Side-chain replacements in a minibinder against an HTH merR-type domain

The target was an HTH merR-type domain-containing protein.

Target sequence: MNKTPSQELLTIGEVSRRTGASVRSIRHYDEHGLLASVRACNGYRMFPDKAVTQVGQIQRMIATGFTIEDIRRFPDCMLLIEGARSCDQISDVQRQRLEAIDRQIADLERRRKRLVKTLSEGAIPPVE

Starting binder sequence: SNEMTSEEYYDLHHRLYQRLRAVEREGNDPALAVRLFYETNAAWDEGVRAARRKAERRRREGAQ

In silico complex, binder last:
Amino acid sequence: MNKTPSQELLTIGEVSRRTGASVRSIRHYDEHGLLASVRACNGYRMFPDKAVTQVGQIQRMIATGFTIEDIRRFPDCMLLIEGARSCDQISDVQRQRLEAIDRQIADLERRRKRLVKTLSEGAIPPVE
Amino acid sequence: SNEMTSEEYYDLHHRLYQRLRAVEREGNDPALAVRLFYETNAAWDEGVRAARRKAERRRREGAQ
Repeated sequence: MNKTPSQELLTIGEVSRRTGASVRSIRHYDEHGLLASVRACNGYRMFPDKAVTQVGQIQRMIATGFTIEDIRRFPDCMLLIEGARSCDQISDVQRQRLEAIDRQIADLERRRKRLVKTLSEGAIPPVE
Repeated sequence: SNEMTSEEYYDLHHRLYQRLRAVEREGNDPALAVRLFYETNAAWDEGVRAARRKAERRRREGAQ
């Protein structure tokens, strides 16, 4: 392909070194379509040079509480992957994620209460 | 206008990505795999441009 863009292609190891992300994480992002790669004739996966910025931004979004699926579902999040500071849909995704976490906390609290009651009473009392 | 939305480009990107992986797994057309790689990246770039235009419109409307 002598007409390829002048864009440098990087191995997964080079992307890993430049971003601090593990090879396993980068492969995971690639498998979910958040990156694009191509297999070279020697069998190695090659990434465009923009993958360095993209991986870094994906890591930040995950650390903030997004899942890979959240990122894939909200097209405006492409701006964040490309280094933009915000997008409107990020706040909605963050809120939905927070609500899910709150539900998990509430469930754990209910389970704790039931156990405490059982321990306090020694036997299973009637509901009333 | 009549241009694709960012969401439509993202869907196109995902479809091209899946085709690229399928062609790579078969292993019998490396030229097509390279072409799909560049088309996949181009669809991503167009999606970003569409999303950027949308964000710019929202800022202008919110500043009014």

All structures and binding effects described here were computed, and none should be taken as an experimental finding.

Step 1 assessed Glu24Leu/Gly47Arg, and the binder was predicted to underperform its parent sequence, the best design so far. In the binder's first helix, Glu24 had hydrogen-bonded to the backbone of target Arg39 and formed a salt bridge with target Arg45. Leucine can do neither. In the second helix, Gly47 had grazed target Met78, where arginine may have been too bulky. No reliable pose emerged to distinguish these explanations.

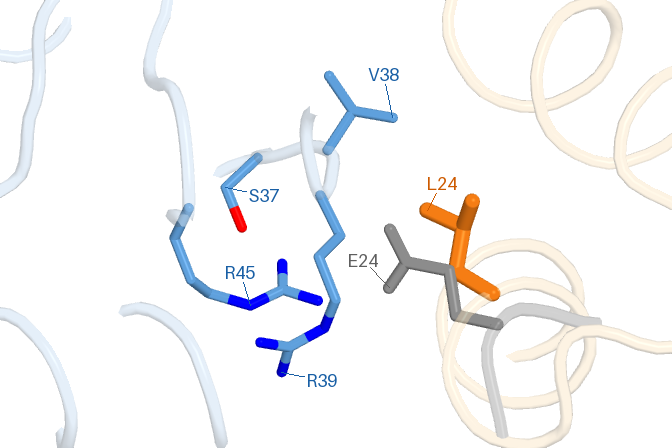
Glu24Leu overlaid on the parent pose near target Arg39 and Arg45, with the old side chain gray, the new one orange and target residues blue. Only one of the repeated predictions is pictured each time, with dashes for its possible hydrogen bonds; the text goes by what most predictions agree on, which may be fewer bonds.

Step 2 concerned Tyr10Ala/Glu24Asp/Asp45Lys, and predicted binding worsened. Binder Tyr10 had rested against target Pro75 and Met78, a nonpolar patch that alanine would cover poorly. Binder Asp45 had paired with target Lys50, so lysine there risked repulsion, while aspartate shortened the binder's reach at position 24. The variant could not be placed with confidence.

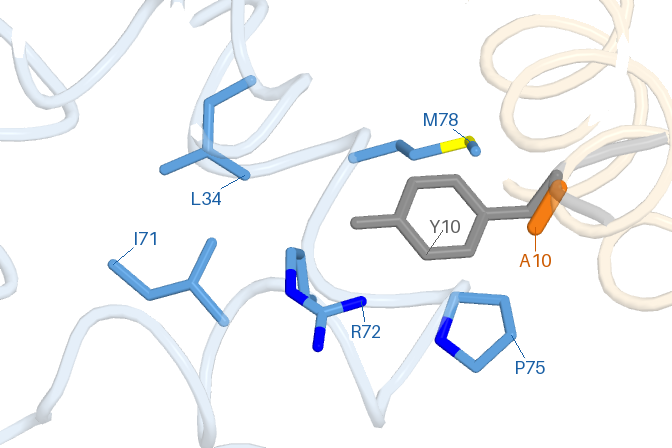
Tyr10Ala overlaid on the parent pose near target Pro75 and Met78.

In step 3, modelled binding with Tyr10Phe/Val34Tyr/Tyr38Glu worsened. Phenylalanine kept the ring that had met target Pro75 and Met78, losing only the hydroxyl. Binder Val34 had only brushed target Val38, and binder Tyr38 had lacked a steady partner. With no dependable new pose, the contacts did not explain the loss.

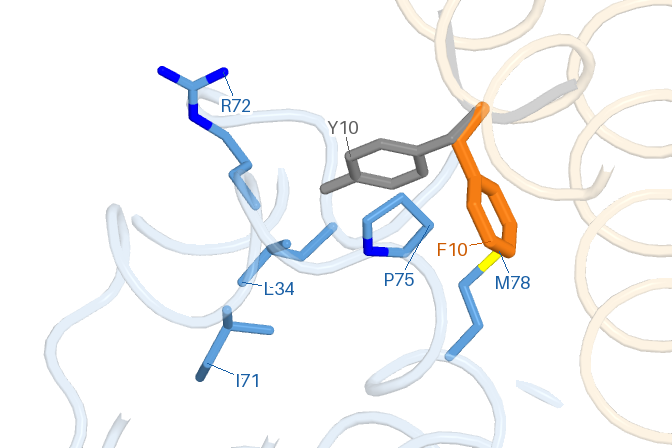
Tyr10Phe overlaid on the parent pose near target Arg72, Pro75 and Met78.

The sequence containing Asp45Ser/Arg58Ile, in step 4, was predicted to bind more loosely. Both replacements removed charges from the binder's second helix, where Asp45 had paired with target Lys50 and Arg58 with target Asp88. Losing these salt bridges was a plausible cause, although the variant's placement was uncertain.

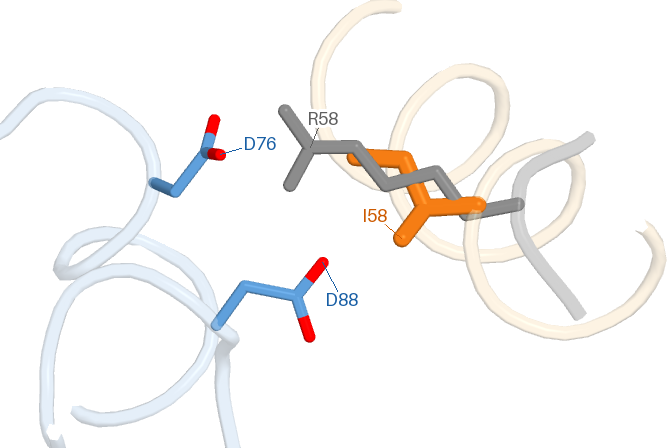
Arg58Ile overlaid on the parent pose near target Asp76 and Asp88.

As for Tyr10Gln/Arg21Asn in step 5, predicted affinity weakened. Glutamine offered a flexible, polar side chain where a ring had covered target Pro75 and Met78. Asparagine removed a positive charge close to target Arg45, but could not keep the salt bridge to target Asp30. Any relief from repulsion was apparently outweighed, and no clear pose was found.

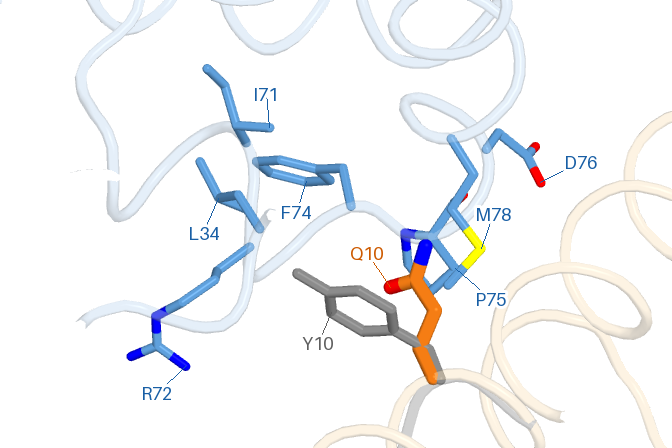
Tyr10Gln overlaid on the parent pose near target Pro75, Asp76 and Met78.

Step 6 assessed Glu7Asp/Tyr10Asp, and the binder was computed to underperform the parent sequence. Both original residues had lain against target Pro75. Short, charged aspartates suit such a nonpolar surface poorly and might also have repelled nearby target Asp76, though there was no trustworthy pose to confirm this.

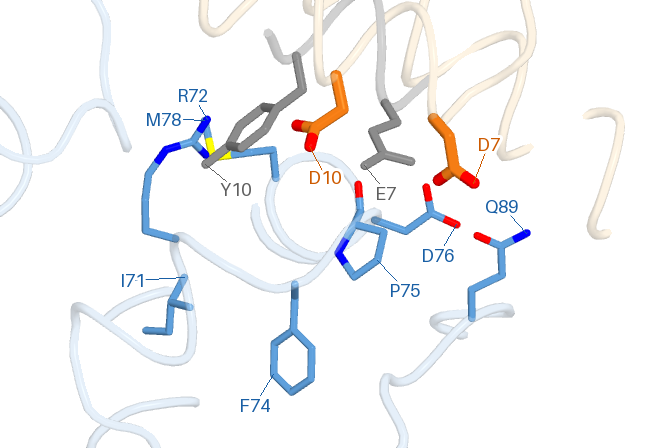
Tyr10Asp and Glu7Asp near target Pro75, Asp76 and Met78.

Step 7 concerned Tyr10Ala/Glu24Trp, and predicted binding worsened. The binder gave up both its ring against target Pro75 and Met78 and its carboxylate facing target Arg39 and Arg45. The complex was poorly defined, and either loss could have been responsible.

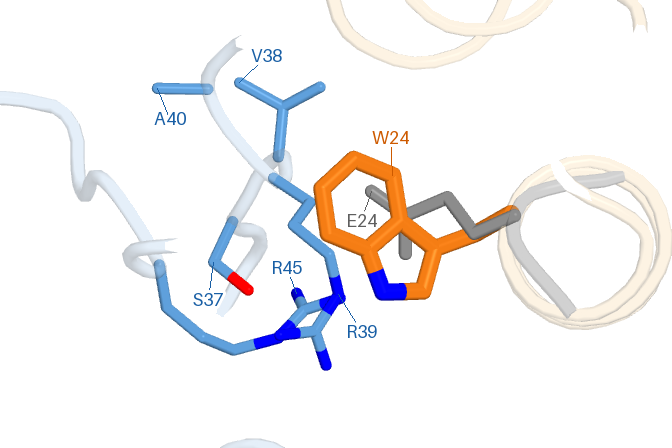
Glu24Trp overlaid on the parent pose near target Val38, Arg39 and Arg45.

In step 8, computed binding with Phe37Trp/Lys54Asn worsened, so the starting design remained the parent sequence. Binder Phe37 had nestled among target Leu9, Ala36, Ser37, Val38 and Pro48, where tryptophan may have been too large. Asparagine also removed the charge with which binder Lys54 had engaged target Asp76. No convincing pose was obtained.

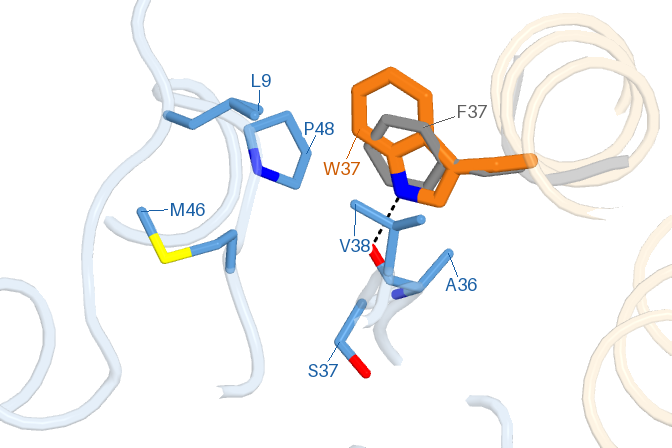
Phe37Trp among target Leu9, Ala36, Val38 and Pro48.

The sequence containing Tyr10Trp/His13Tyr/Tyr17Arg, in step 9, was predicted to bind far more tightly and became the parent sequence. Binder Trp10 kept the contact with target Pro75 and Met78 using a broader ring. Where binder His13 had scarcely reached target Gly33, the longer tyrosine lay against it and hydrogen-bonded to the backbone of target Gly33 and Leu35.

Binder Arg17 kept tyrosine's hydrogen bond to the backbone of target Asp30, lost the contacts with target Glu31 and added a salt bridge to Asp30. Binder Glu24 also settled against target Arg39. The new backbone bonds were an attractive explanation, but no replacement could take sole credit.

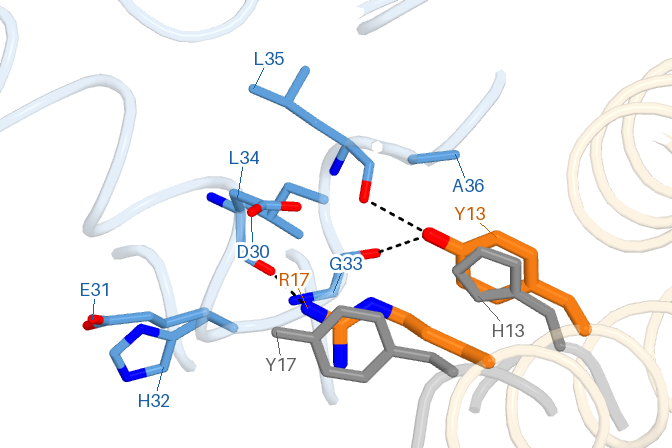
Tyr17Arg and His13Tyr near target Asp30, Glu31, Gly33 and Leu35.

As for Ser6Glu/Glu24Val/Phe37Tyr in step 10, predicted affinity weakened greatly. Binder Ser6 had hydrogen-bonded to target Asp76, which glutamate would tend to repel. Valine could not keep the polar links to target Arg39 and Arg45, and tyrosine added a hydroxyl at the largely nonpolar site around target Leu9 and Pro48. Without a reliable pose, all three remained suspects.

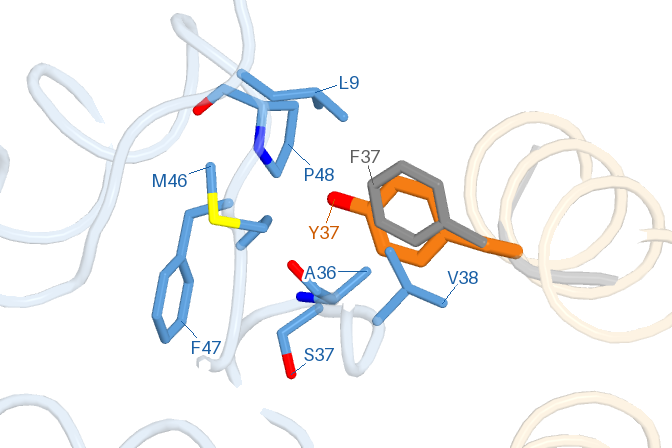
Phe37Tyr overlaid on the parent pose near target Leu9, Val38 and Pro48.

Step 11 assessed Glu24Asp/Phe37Leu/Lys54Leu; the binder was predicted to perform much like the parent sequence, which was retained. Binder Asp24 kept the backbone hydrogen bond to target Arg39 but lost the salt bridge to target Arg45. Binder Leu37 kept phenylalanine's neighbors except target Leu9, and binder Leu54 hardly reached target Asp76.

Elsewhere, binder Asn41 and Trp44 gained contacts with target Gln54, and binder Arg52 paired with target Glu82. Trp44 let go of target Met78 and Glu82, and binder Tyr13 no longer rested on target Gly33. The gains may have offset the losses.

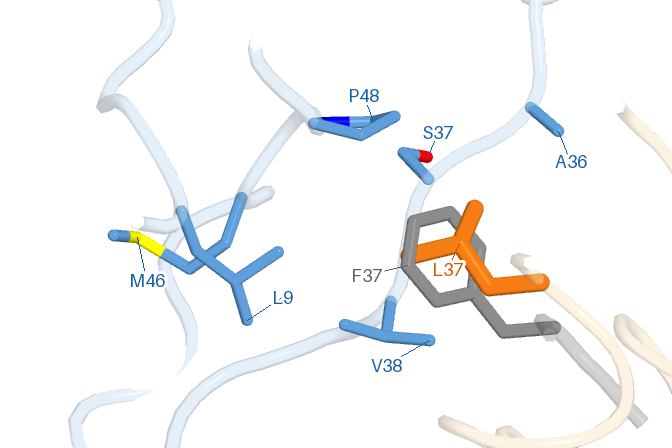
Phe37Leu among target Leu9, Ala36, Val38 and Pro48.

Step 12 concerned Arg17Leu/Glu24Ala, and predicted binding worsened sharply. Neither new side chain could hydrogen-bond to the target backbone at Asp30 or Arg39, or form a salt bridge, and the binder found no well-defined placement. Beside step 11, this suggested that the backbone bonds mattered more than the pairing with target Arg45.

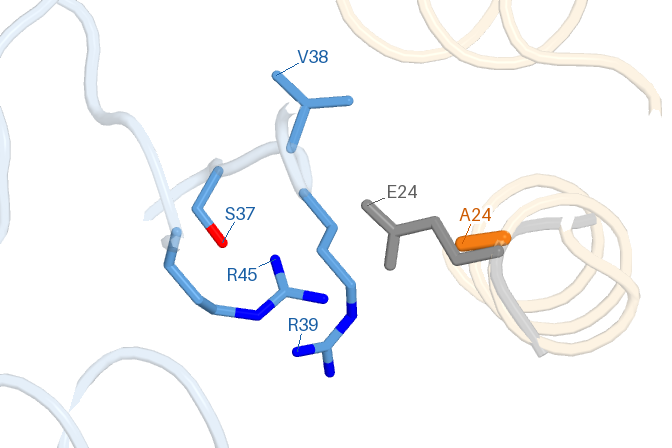
Glu24Ala overlaid on the parent pose near target Arg39 and Arg45.

In step 13, modelled binding with Arg17Tyr/Leu20His improved, and this variant became the parent sequence. The restored binder Tyr17 gave up the salt bridge to target Asp30 but hydrogen-bonded to the backbone of both Asp30 and Glu31. Binder His20, like leucine before it, only skimmed target Ser37 and Val38.

Binder Trp10 exchanged its contact with target Met78 for a hydrogen bond to target Asp76, and binder Asn41 gained a backbone hydrogen bond with target Lys50. Binder Trp44 traded target Ile81 for Pro75, while binder Tyr13 lost its packing against target Gly33. Arginine at binder position 17 thus seemed dispensable, though the two replacements were not tested separately.

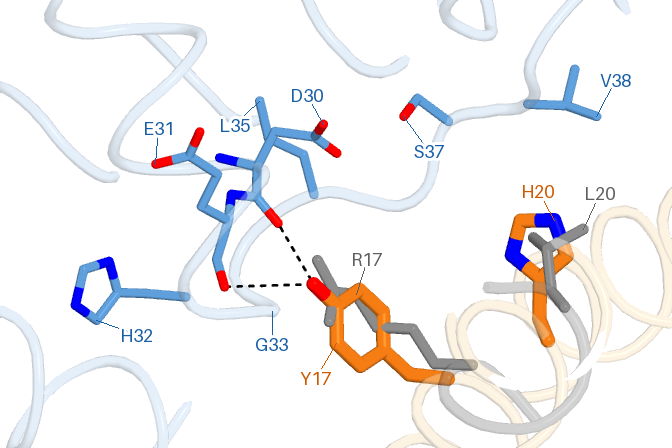
Arg17Tyr and Leu20His near target Asp30, Glu31, Ser37 and Val38.

The sequence containing Tyr17Asn/Ala31Val/Asn41Trp, in step 14, was predicted to bind far more loosely. Asparagine was probably too short to reach the target backbone at Asp30 and Glu31, and bulky tryptophan may have disrupted the hydrogen bonds between binder Asn41 and target Lys50. Binder Ala31 had made only glancing contact with target Met1. The new arrangement was too uncertain to interpret.

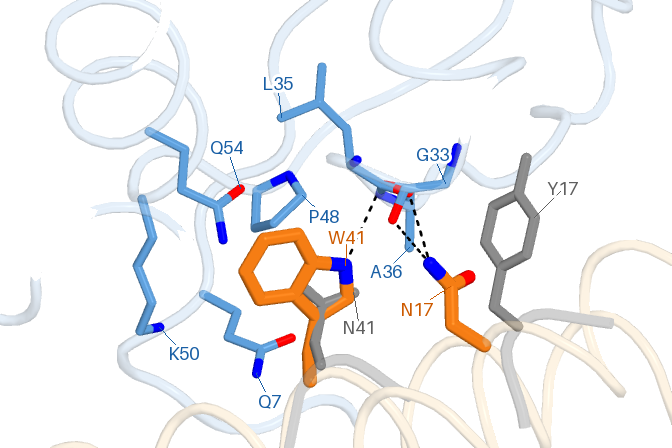
Asn41Trp and Tyr17Asn with target Gly33, Lys50 and Gln54.

As for Glu24Ser/Ala31Lys in step 15, predicted affinity fell steeply. Neither new residue held a steady contact, so the links from binder position 24 to target Arg39 and Arg45 vanished. The binder shifted: its Tyr17 lost the bond to target Glu31, its Arg21 parted from target Asp30, and its Trp10 left target Asp76 for Arg72 and Met78. This suggested that Glu24 had helped hold the whole first helix in place.

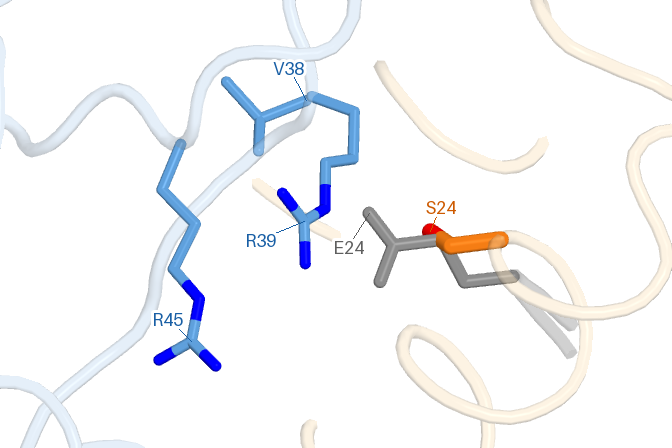
Glu24Ser near target Val38, Arg39 and Arg45.

Step 16 assessed Tyr13His/Arg35Ile, and the binder was predicted to underperform the parent sequence by a wide margin. Histidine lost tyrosine's hydrogen bond to the backbone of target Gly33. The pose moved, and binder Glu24 and Trp44 stopped resting on target Arg39 and Pro75, respectively. Binder position 35 had no steady target contact before or after, making the loss of Tyr13 the likelier cause, though an indirect effect of isoleucine remained possible.

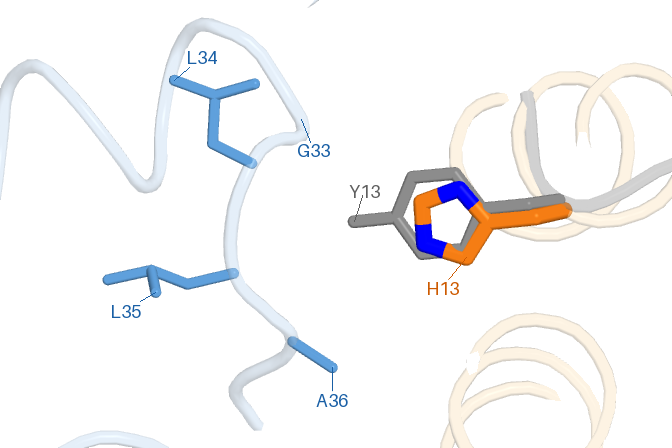
Tyr13His near target Gly33, Leu34 and Leu35.

The best design overall came from step 13. It differed from the start by Tyr10Trp/His13Tyr/Leu20His and was predicted to bind far better, with a confidently modelled interface.

Final binder sequence: SNEMTSEEYWDLYHRLYQRHRAVEREGNDPALAVRLFYETNAAWDEGVRAARRKAERRRREGAQ

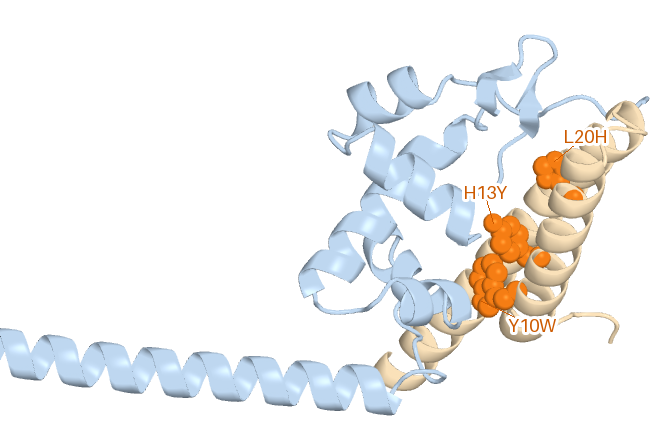
The whole final complex, with the target pale blue, the binder pale orange and the side chains that differ from the start as orange spheres.

Because every step combined replacements, the preferences at individual positions remained inferences. On the binder's first helix, the predictions favored a large aromatic residue at position 10 against target Pro75, and side chains able to reach exposed target backbone: Tyr13 for Gly33, Tyr17 for Asp30 and Glu31, and Glu24 for Arg39. Arginine at 17 and aspartate at 24 were each workable in one combination, whereas every variant without an acid at 24 fared worse.

On the second helix, the predictions favored phenylalanine, or possibly leucine, at 37 against target Val38 and Pro48, with binder Trp44 and Val48, neither of them varied, covering target Met78 and Leu79. The favored design also kept binder Asn41 and Asp45 facing target Lys50, and binder Arg21 and Arg58 paired with target Asp30 and Asp88. The predictions argued against small or polar residues at binder position 10, shorter side chains at 13 and 17, extra bulk at 37 and 41, and new charges matching those on the nearby target surface.